Target, oligoribonuclease: MSASRLVWIDMEMSGLVPERERVLEIAVIVTDGNLEIIAEGPELVLHQPDSLLDAMDDWNKEHHGASGLIEKVRASTITEADAEEAIVSFLKEHVEPKKAPLAGNTVHQDKRFLQLYLPAIDDFLHYRIVDVSTVKELAARWYPEAYSRRPNKQNTHRALDDIRESIEELRYYRQAIFR

Starting minibinder: MSEAERIAERFREALRRYGGRRRLFEQIAIGMKLLLHAGVSLDEAMALLRDAAREFPLSDDEDIEEALEEARREVEQ

Computed backbone of the complex, before any changes:
Amino acid sequence: MSASRLVWIDMEMSGLVPERERVLEIAVIVTDGNLEIIAEGPELVLHQPDSLLDAMDDWNKEHHGASGLIEKVRASTITEADAEEAIVSFLKEHVEPKKAPLAGNTVHQDKRFLQLYLPAIDDFLHYRIVDVSTVKELAARWYPEAYSRRPNKQNTHRALDDIRESIEELRYYRQAIFR
Amino acid sequence: MSEAERIAERFREALRRYGGRRRLFEQIAIGMKLLLHAGVSLDEAMALLRDAAREFPLSDDEDIEEALEEARREVEQ
């Protein structure tokens, strides 16, 4: 049922402050309520102006430079409006409006950026979230041995891979600590 | 505050933003590169990053040491 589905989003941003920073990369996956992947959506690198990229602090320049993301952002022709349209079109194929929560890892930060810069995506989602970091915080406090055995996958540094890792981590918690 | 201390404080800020074990490895690698560029010795850079990472409640010592060793190997290649 589409009401049980989750929309998983991972983003890379130019920095930590949503009001000053912008989205650099976004990826989306839809799962069912049992965390089985229904569809992998687009993984998009958004164009941002050189002035924004040059204004990033040294930390963000090193982080996104080392991954090669800065060069991809400069070369991209995808605007925020293009990304919004592509992702909403993908979501309409798999979930009903306002029915699927946003899911991810530390995803409240992603939601702040969606609200500011990609609002059609945020408007399409249910208002609640499924944040793997919340389950992680509780697992660390209440089930420390299970927490210590959580999966550690060494995948590429792609946004889709980060989403798959978050899904796998939540599958692990479901099996290890939810009864 | 010294440049090393400024970098260490920025590392703490990044860890507050980015949870998870993979993010710990990424942020330690960045911190190592920036500290060495600032002229901090490898041993002191490792100590600064270790101390800062131990302040983060969800990092465990084994993950911190593995991330530091991986970062050390990367800067030595």

Nothing was measured at the bench; all structures and effects on binding are computed predictions.

## Variant 1: Met46

Lysine in place of the binder's Met46 left predicted affinity essentially unchanged. Neither side chain kept up a contact with the target from this spot in helix 3, which probably explains why the added charge was tolerated. The starting design remained the baseline.

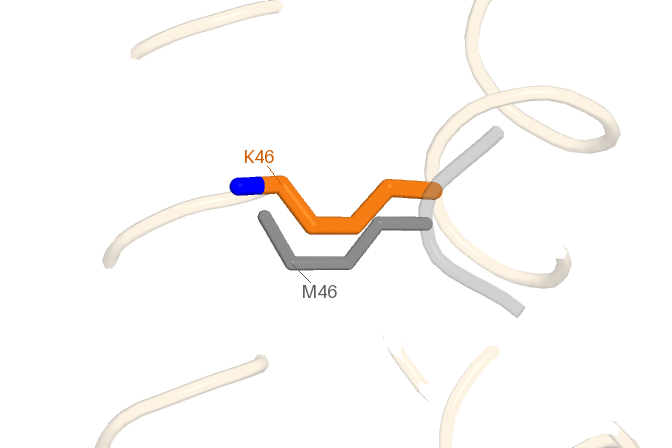
Lysine (orange) in place of binder Met46 (gray), with no target residue (blue in other close-ups) near enough to draw. The close-ups each come from a single predicted structure, whose polar contacts are dashed; some don't hold up in repeat predictions, and the text doesn't count them.

## Variant 2: Leu24 and Lys33

With arginine in place of Leu24 and glutamate in place of Lys33, both in helix 2, the binder underperformed in silico. Leu24 had no lasting target contact, while Lys33 had formed a salt bridge with target Glu62. Setting one acid beside another could be the cause, but the variant could not be placed reliably on the target, and neither change was tried alone. Both were dropped.

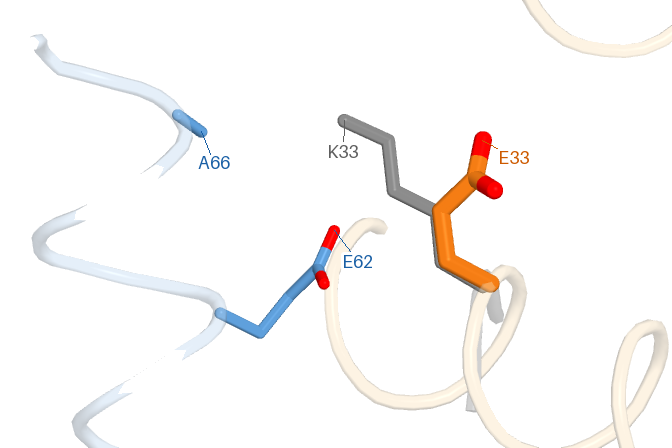
Glutamate in place of binder Lys33, with target Glu62 and Ala66.

## Variant 3: Leu34

Valine in place of the binder's Leu34 was predicted to bind worse and was not kept. The leucine, in helix 2, had rested against target Trp59. Valine is shorter and less suited to a helix, so it may have failed to reach the ring, though the modelled complex was too uncertain to show this.

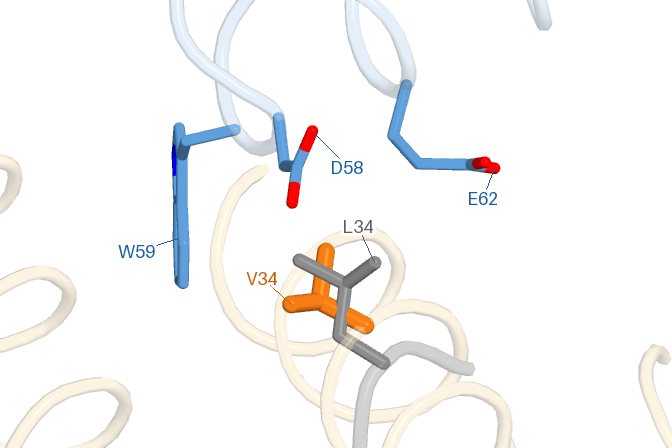
Valine in place of binder Leu34, with target Asp58, Trp59 and Glu62.

## Variant 4: Tyr18

Threonine in place of Tyr18, in the binder's first helix, was neutral in the calculation. The tyrosine had no persistent partner in this baseline, and threonine only grazed target Thr106, so there was apparently little to lose or gain. Tyr18 stayed.

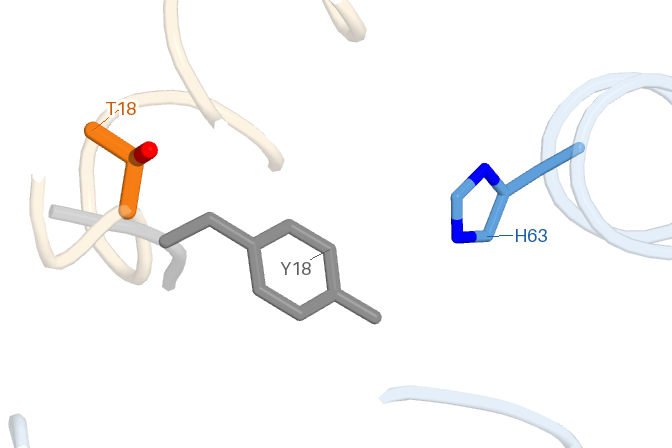
Threonine in place of binder Tyr18, with target His63.

## Variant 5: Leu34

With lysine in place of the binder's Leu34, predicted affinity fell, and leucine was retained. No dependable binding geometry emerged. Taken with the valine result, this suggested that the surface of target Trp59 suits a side chain that is both nonpolar and long enough to meet it.

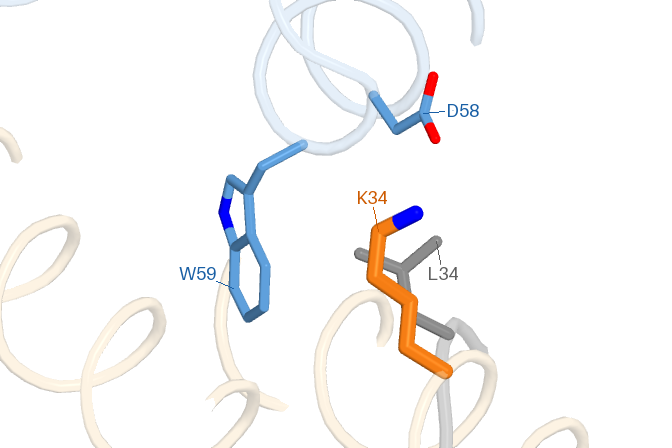
Lysine in place of binder Leu34, with target Asp58 and Trp59.

## Variant 6: Ile30

Phenylalanine in place of the binder's Ile30 was disfavored by the calculation and set aside. From helix 2, isoleucine had nestled against target Trp59, Glu62 and His63. A rigid ring may be too bulky for that space, although the variant gave no trustworthy structure in which to check.

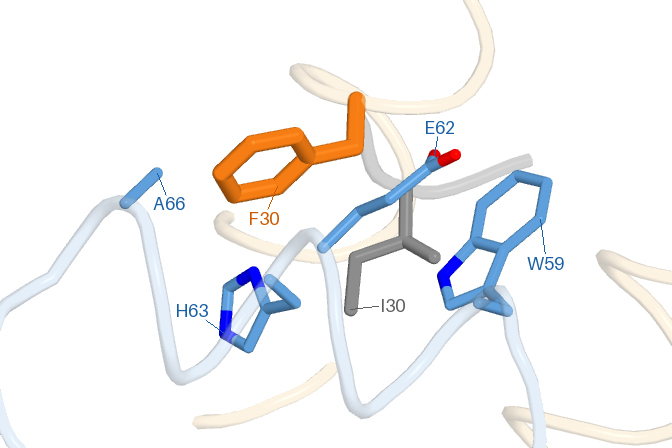
Phenylalanine in place of binder Ile30, with target Trp59, Glu62 and His63.

## Variant 7: Arg17

Tyrosine in place of the binder's Arg17 outperformed the baseline in silico. In helix 1, arginine had leaned on target Leu16; tyrosine kept that contact and also reached target Gln109. Elsewhere, binder Glu26 gained a hydrogen bond to target His63. An uncharged, largely hydrophobic side chain plausibly makes a better neighbour for leucine. This variant became the baseline.

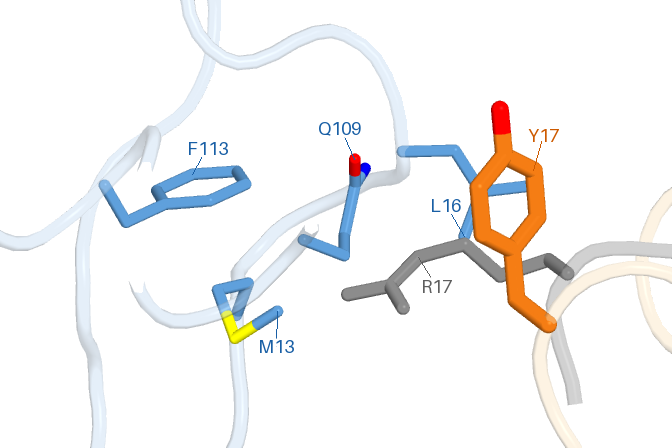
Tyrosine in place of binder Arg17, with target Met13, Leu16, Gln109 and Phe113.

## Variant 8: Arg10 and Leu58

Methionine in place of Arg10 and tyrosine in place of Leu58 together gave the binder a predicted loss. Arg10, in helix 1, had paired with target Asp57 and lain against target Trp59. Leu58, in a loop, had touched target Lys136, Glu137 and Ala140, its backbone hydrogen-bonded to target Tyr147. The new complex was poorly defined, and either site could have been responsible. Neither change was kept.

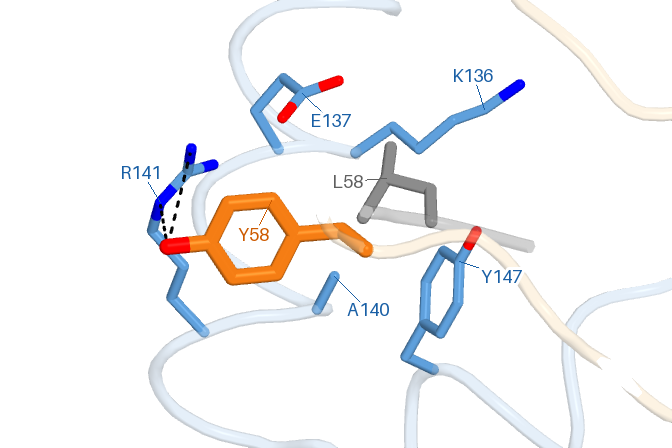
Tyrosine in place of binder Leu58, with target Lys136, Glu137, Ala140 and Tyr147.

## Variant 9: Arg22

With glycine in place of Arg22, in the loop joining the binder's first two helices, predicted affinity rose sharply. Arginine's salt bridge to target Asp162 and its packing against target Asn155 gave way to a hydrogen bond between the glycine and Asn155 backbones. Binder Tyr17 gained contacts with target Met13 and Thr106 and a hydrogen bond to target Asp110, while binder Glu13 left target Leu16.

Glycine allows backbone angles that other residues resist, which may have let the loop turn more easily and helix 1 settle closer. The change was carried forward.

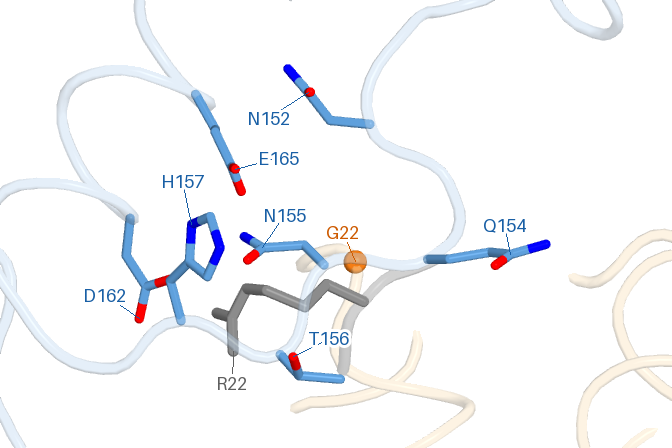
Glycine in place of binder Arg22, with target Gln154, Asn155 and Asp162.

## Variant 10: Ala14

Methionine in place of the binder's Ala14 underperformed in silico and was discarded. It preserved this helix 1 position's contact with target Trp59 and added target Leu16. However, binder Gly22 lost its backbone hydrogen bond, and binder Phe25 and Asp63 parted from target Gln154 and Lys153, respectively. The longer side chain may have wedged the surfaces apart.

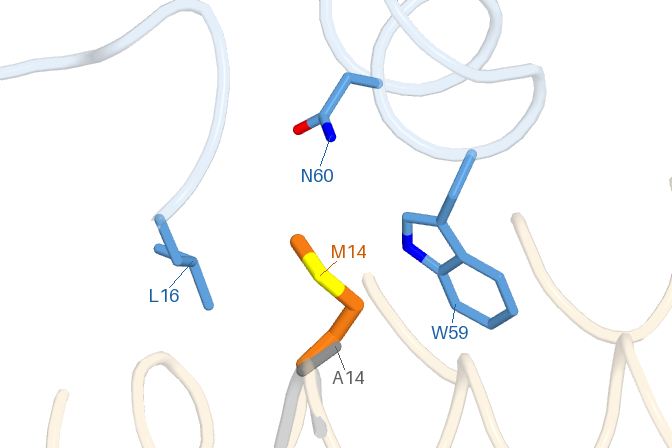
Methionine in place of binder Ala14, with target Leu16, Trp59 and Asn60.

## Variant 11: Arg21 and Asp60

A binder with lysine in place of Arg21 and threonine in place of Asp60 was predicted to bind better. At the end of helix 1, lysine kept arginine's salt bridge to target Asp10, its hydrogen bond to the target Asn105 backbone and its packing against target Asn105 and Thr106. It gave up a salt bridge to target Asp110 and gained a backbone hydrogen bond to target Lys153.

At loop position 60, salt bridges to target Arg150 and Lys153 were exchanged for contact with target Tyr147, whose ring may suit threonine's methyl group. Binder Gly22 lost its hydrogen bond, so that bond was apparently dispensable. Neither change could be credited alone, and both entered the baseline.

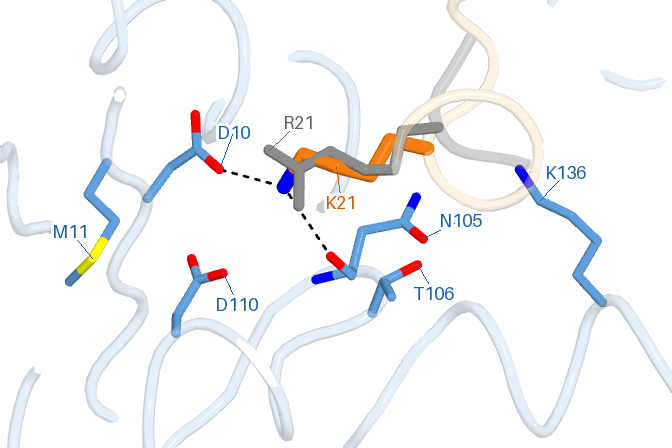
Lysine in place of binder Arg21, with target Asp10, Asn105, Thr106 and Asp110.

## Variant 12: Ala14

Isoleucine in place of the binder's Ala14 lowered predicted affinity. Like methionine, it touched target Leu16 as well as Trp59, but this time binder Tyr17 lost its hold on target Met13, Thr106 and Asp110. Both larger residues added a local contact while others were lost, suggesting that alanine's small size lets the helix lie close. Alanine stayed.

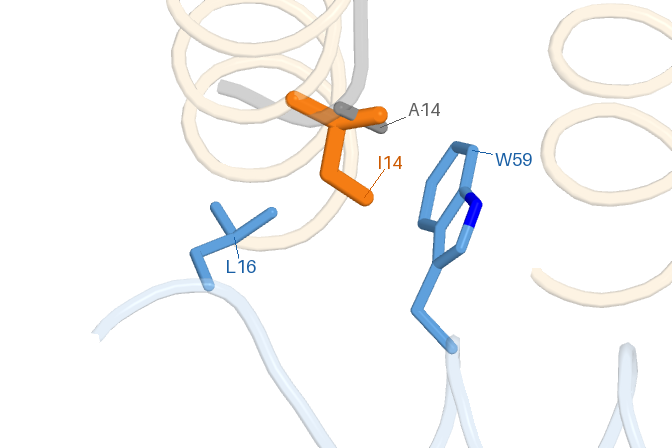
Isoleucine in place of binder Ala14, with target Leu16 and Trp59.

## Variant 13: His37

Arginine in place of the binder's His37 performed on a par with the baseline in silico and was not adopted. Histidine had made no regular target contact from helix 2, whereas arginine formed a salt bridge with target Glu62. Binder Lys33 already paired with that acid, so a second positive charge may have had little to add.

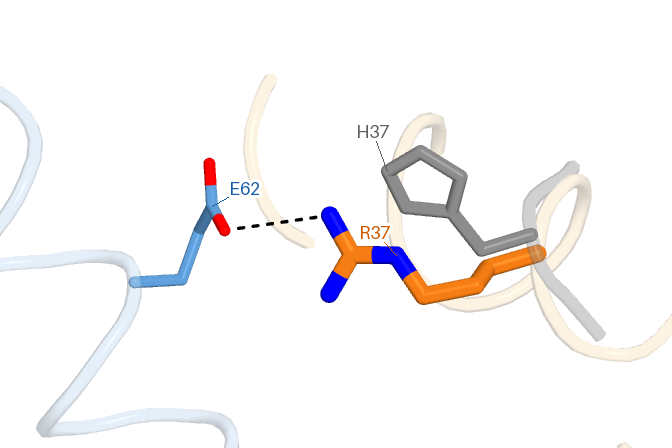
Arginine in place of binder His37, with target Glu62.

## Variant 14: Lys21 and Lys33

Serine in place of Lys21 and tyrosine in place of Lys33 brought the binder a large predicted loss. Serine only brushed target Asn105 and Lys136 and could not replace the salt bridge to target Asp10, although binder Arg23 picked one up. Tyrosine lay against target Glu62 without balancing its charge. Binder Tyr17 also slipped from target Met13, Thr106 and Asp110. Removing positive charges that faced acids was a likely cause, with each change's share unknown. Both lysines were retained.

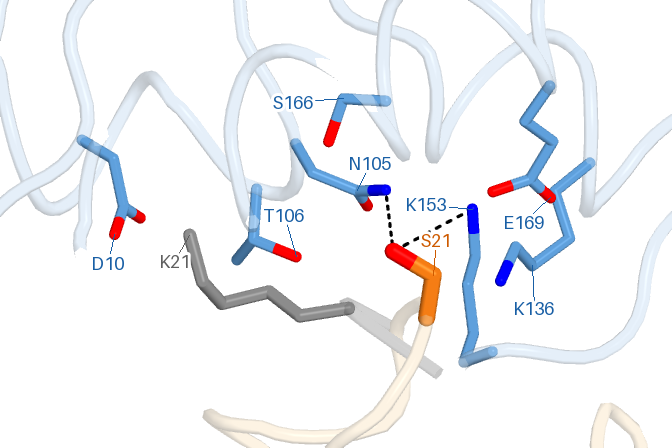
Serine in place of binder Lys21, with target Asp10, Asn105, Thr106 and Lys136.

## Variant 15: Ile30

Lysine in place of the binder's Ile30 was strongly disfavored by the calculation and was dropped. It met the same target residues, Trp59, Glu62 and His63, so the contacts did not explain the result. One possibility is the cost of stripping water from a charged group in a space suited to a compact hydrocarbon.

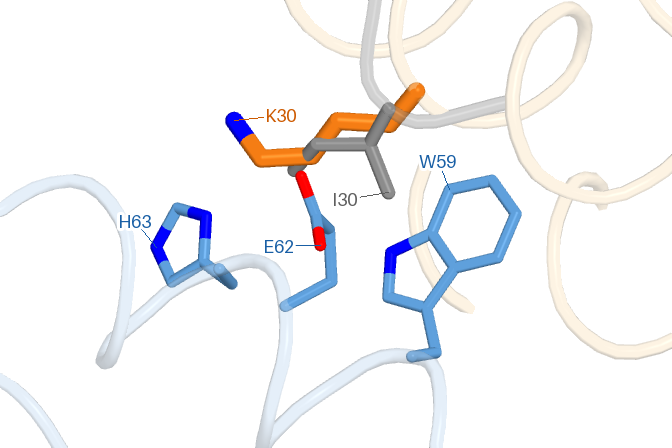
Lysine in place of binder Ile30, with target Trp59, Glu62 and His63.

## Variant 16: Thr60

With tyrosine in place of the binder's Thr60, predicted affinity fell steeply. Packing against target Tyr147 was replaced by backbone hydrogen bonds to target Tyr147 and Arg150. Binder Leu58 came away from target Lys136 and Glu137, and binder Tyr18 from target Leu16. The large ring may have shifted the whole binder, at a cost that new hydrogen bonds from helix 1 did not repay. Threonine remained.

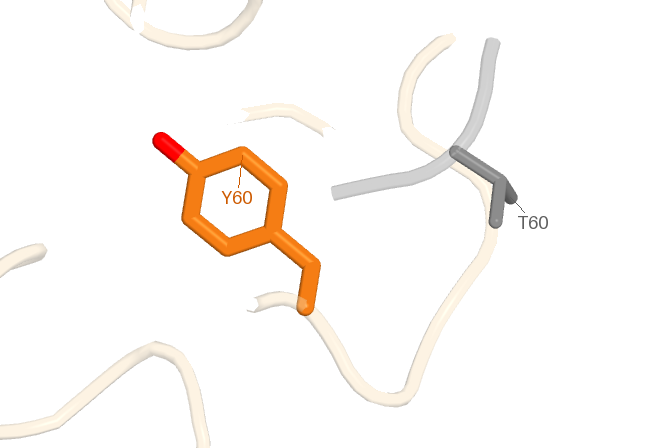
Tyrosine in place of binder Thr60, with the old binder laid onto the new pose and no target residue near enough to draw.

## Variant 17: Arg10

Tyrosine in place of the binder's Arg10 was predicted to bind worse. The ring still lay against target Trp59, and binder Gln27 gained packing there too, but the salt bridge to target Asp57 was gone. Arginine, which was kept, probably suits this site because it serves both an acid and an aromatic ring.

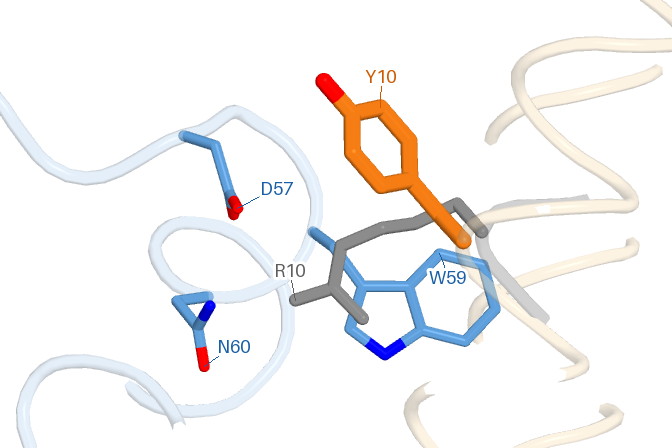
Tyrosine in place of binder Arg10, with target Asp57, Trp59 and Asn60.

## Variant 18: Tyr17

Isoleucine in place of the binder's Tyr17 made no appreciable difference to predicted affinity. It maintained contact with target Leu16, Thr106 and Gln109, but lacked tyrosine's reach to target Met13 and its hydrogen bond to target Asp110. Hydrophobic packing therefore seemed to matter more here than the hydroxyl. The baseline kept tyrosine.

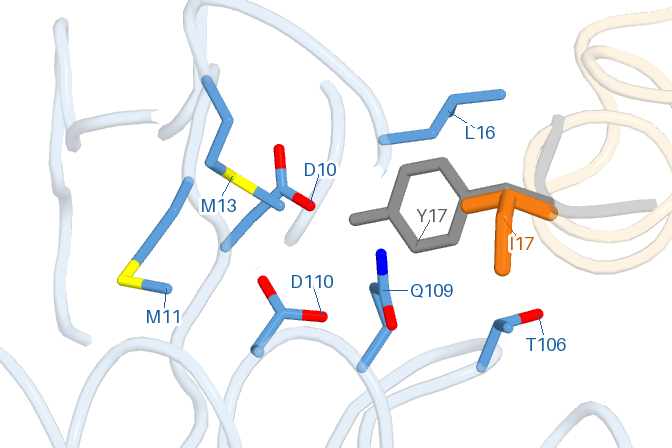
Isoleucine in place of binder Tyr17, with target Met13, Leu16, Thr106, Gln109 and Asp110.

## Final design

The best design overall had tyrosine in place of Arg17, lysine in place of Arg21, glycine in place of Arg22 and threonine in place of Asp60. It was predicted to bind far better than the start, and its interface was modelled with confidence.

Final sequence: MSEAERIAERFREALRYYGGKGRLFEQIAIGMKLLLHAGVSLDEAMALLRDAAREFPLSTDEDIEEALEEARREVEQ

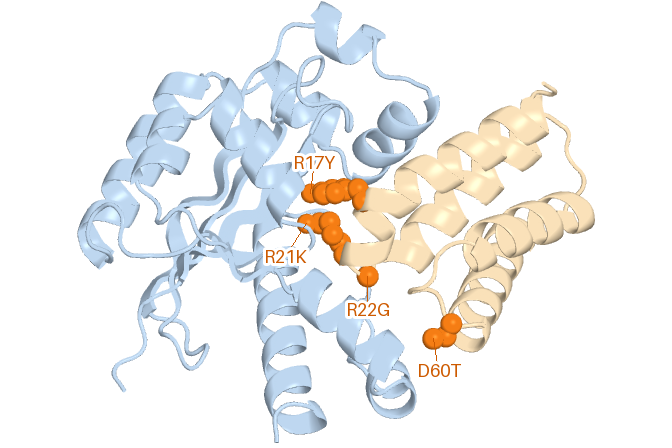
The final complex, with the target pale blue, the binder pale orange and the side chains that differ from the start as orange spheres.

## What this target wants

The predictions favored a close fit around target Trp59, supplied by binder Arg10, Phe11, Ala14, Ile30 and Leu34, with a hydrogen bond from Gln27. Among the residues tried, position 14 did best small, position 30 compact and nonpolar, and position 34 as leucine. Beside target Leu16, binder position 17 favored a hydrophobic side chain, with tyrosine and isoleucine about equal.

Around that core, the favored design met acids with positive charges: binder Arg10, Lys21, Arg23 and Lys33 paired with target Asp57, Asp10, Glu12 and Glu62, respectively. In the binder's loops, the calculation preferred glycine at position 22, while Leu58 and the modestly sized Thr60 held a second patch at target Tyr147.

The predictions argued against bulk at binder positions 14 and 60, a ring or a positive charge at 30, a shorter or charged residue at 34, and giving up the positive charges at 10 or at 21 and 33 together. An added contact was no guarantee of a predicted gain, especially when packing elsewhere was lost.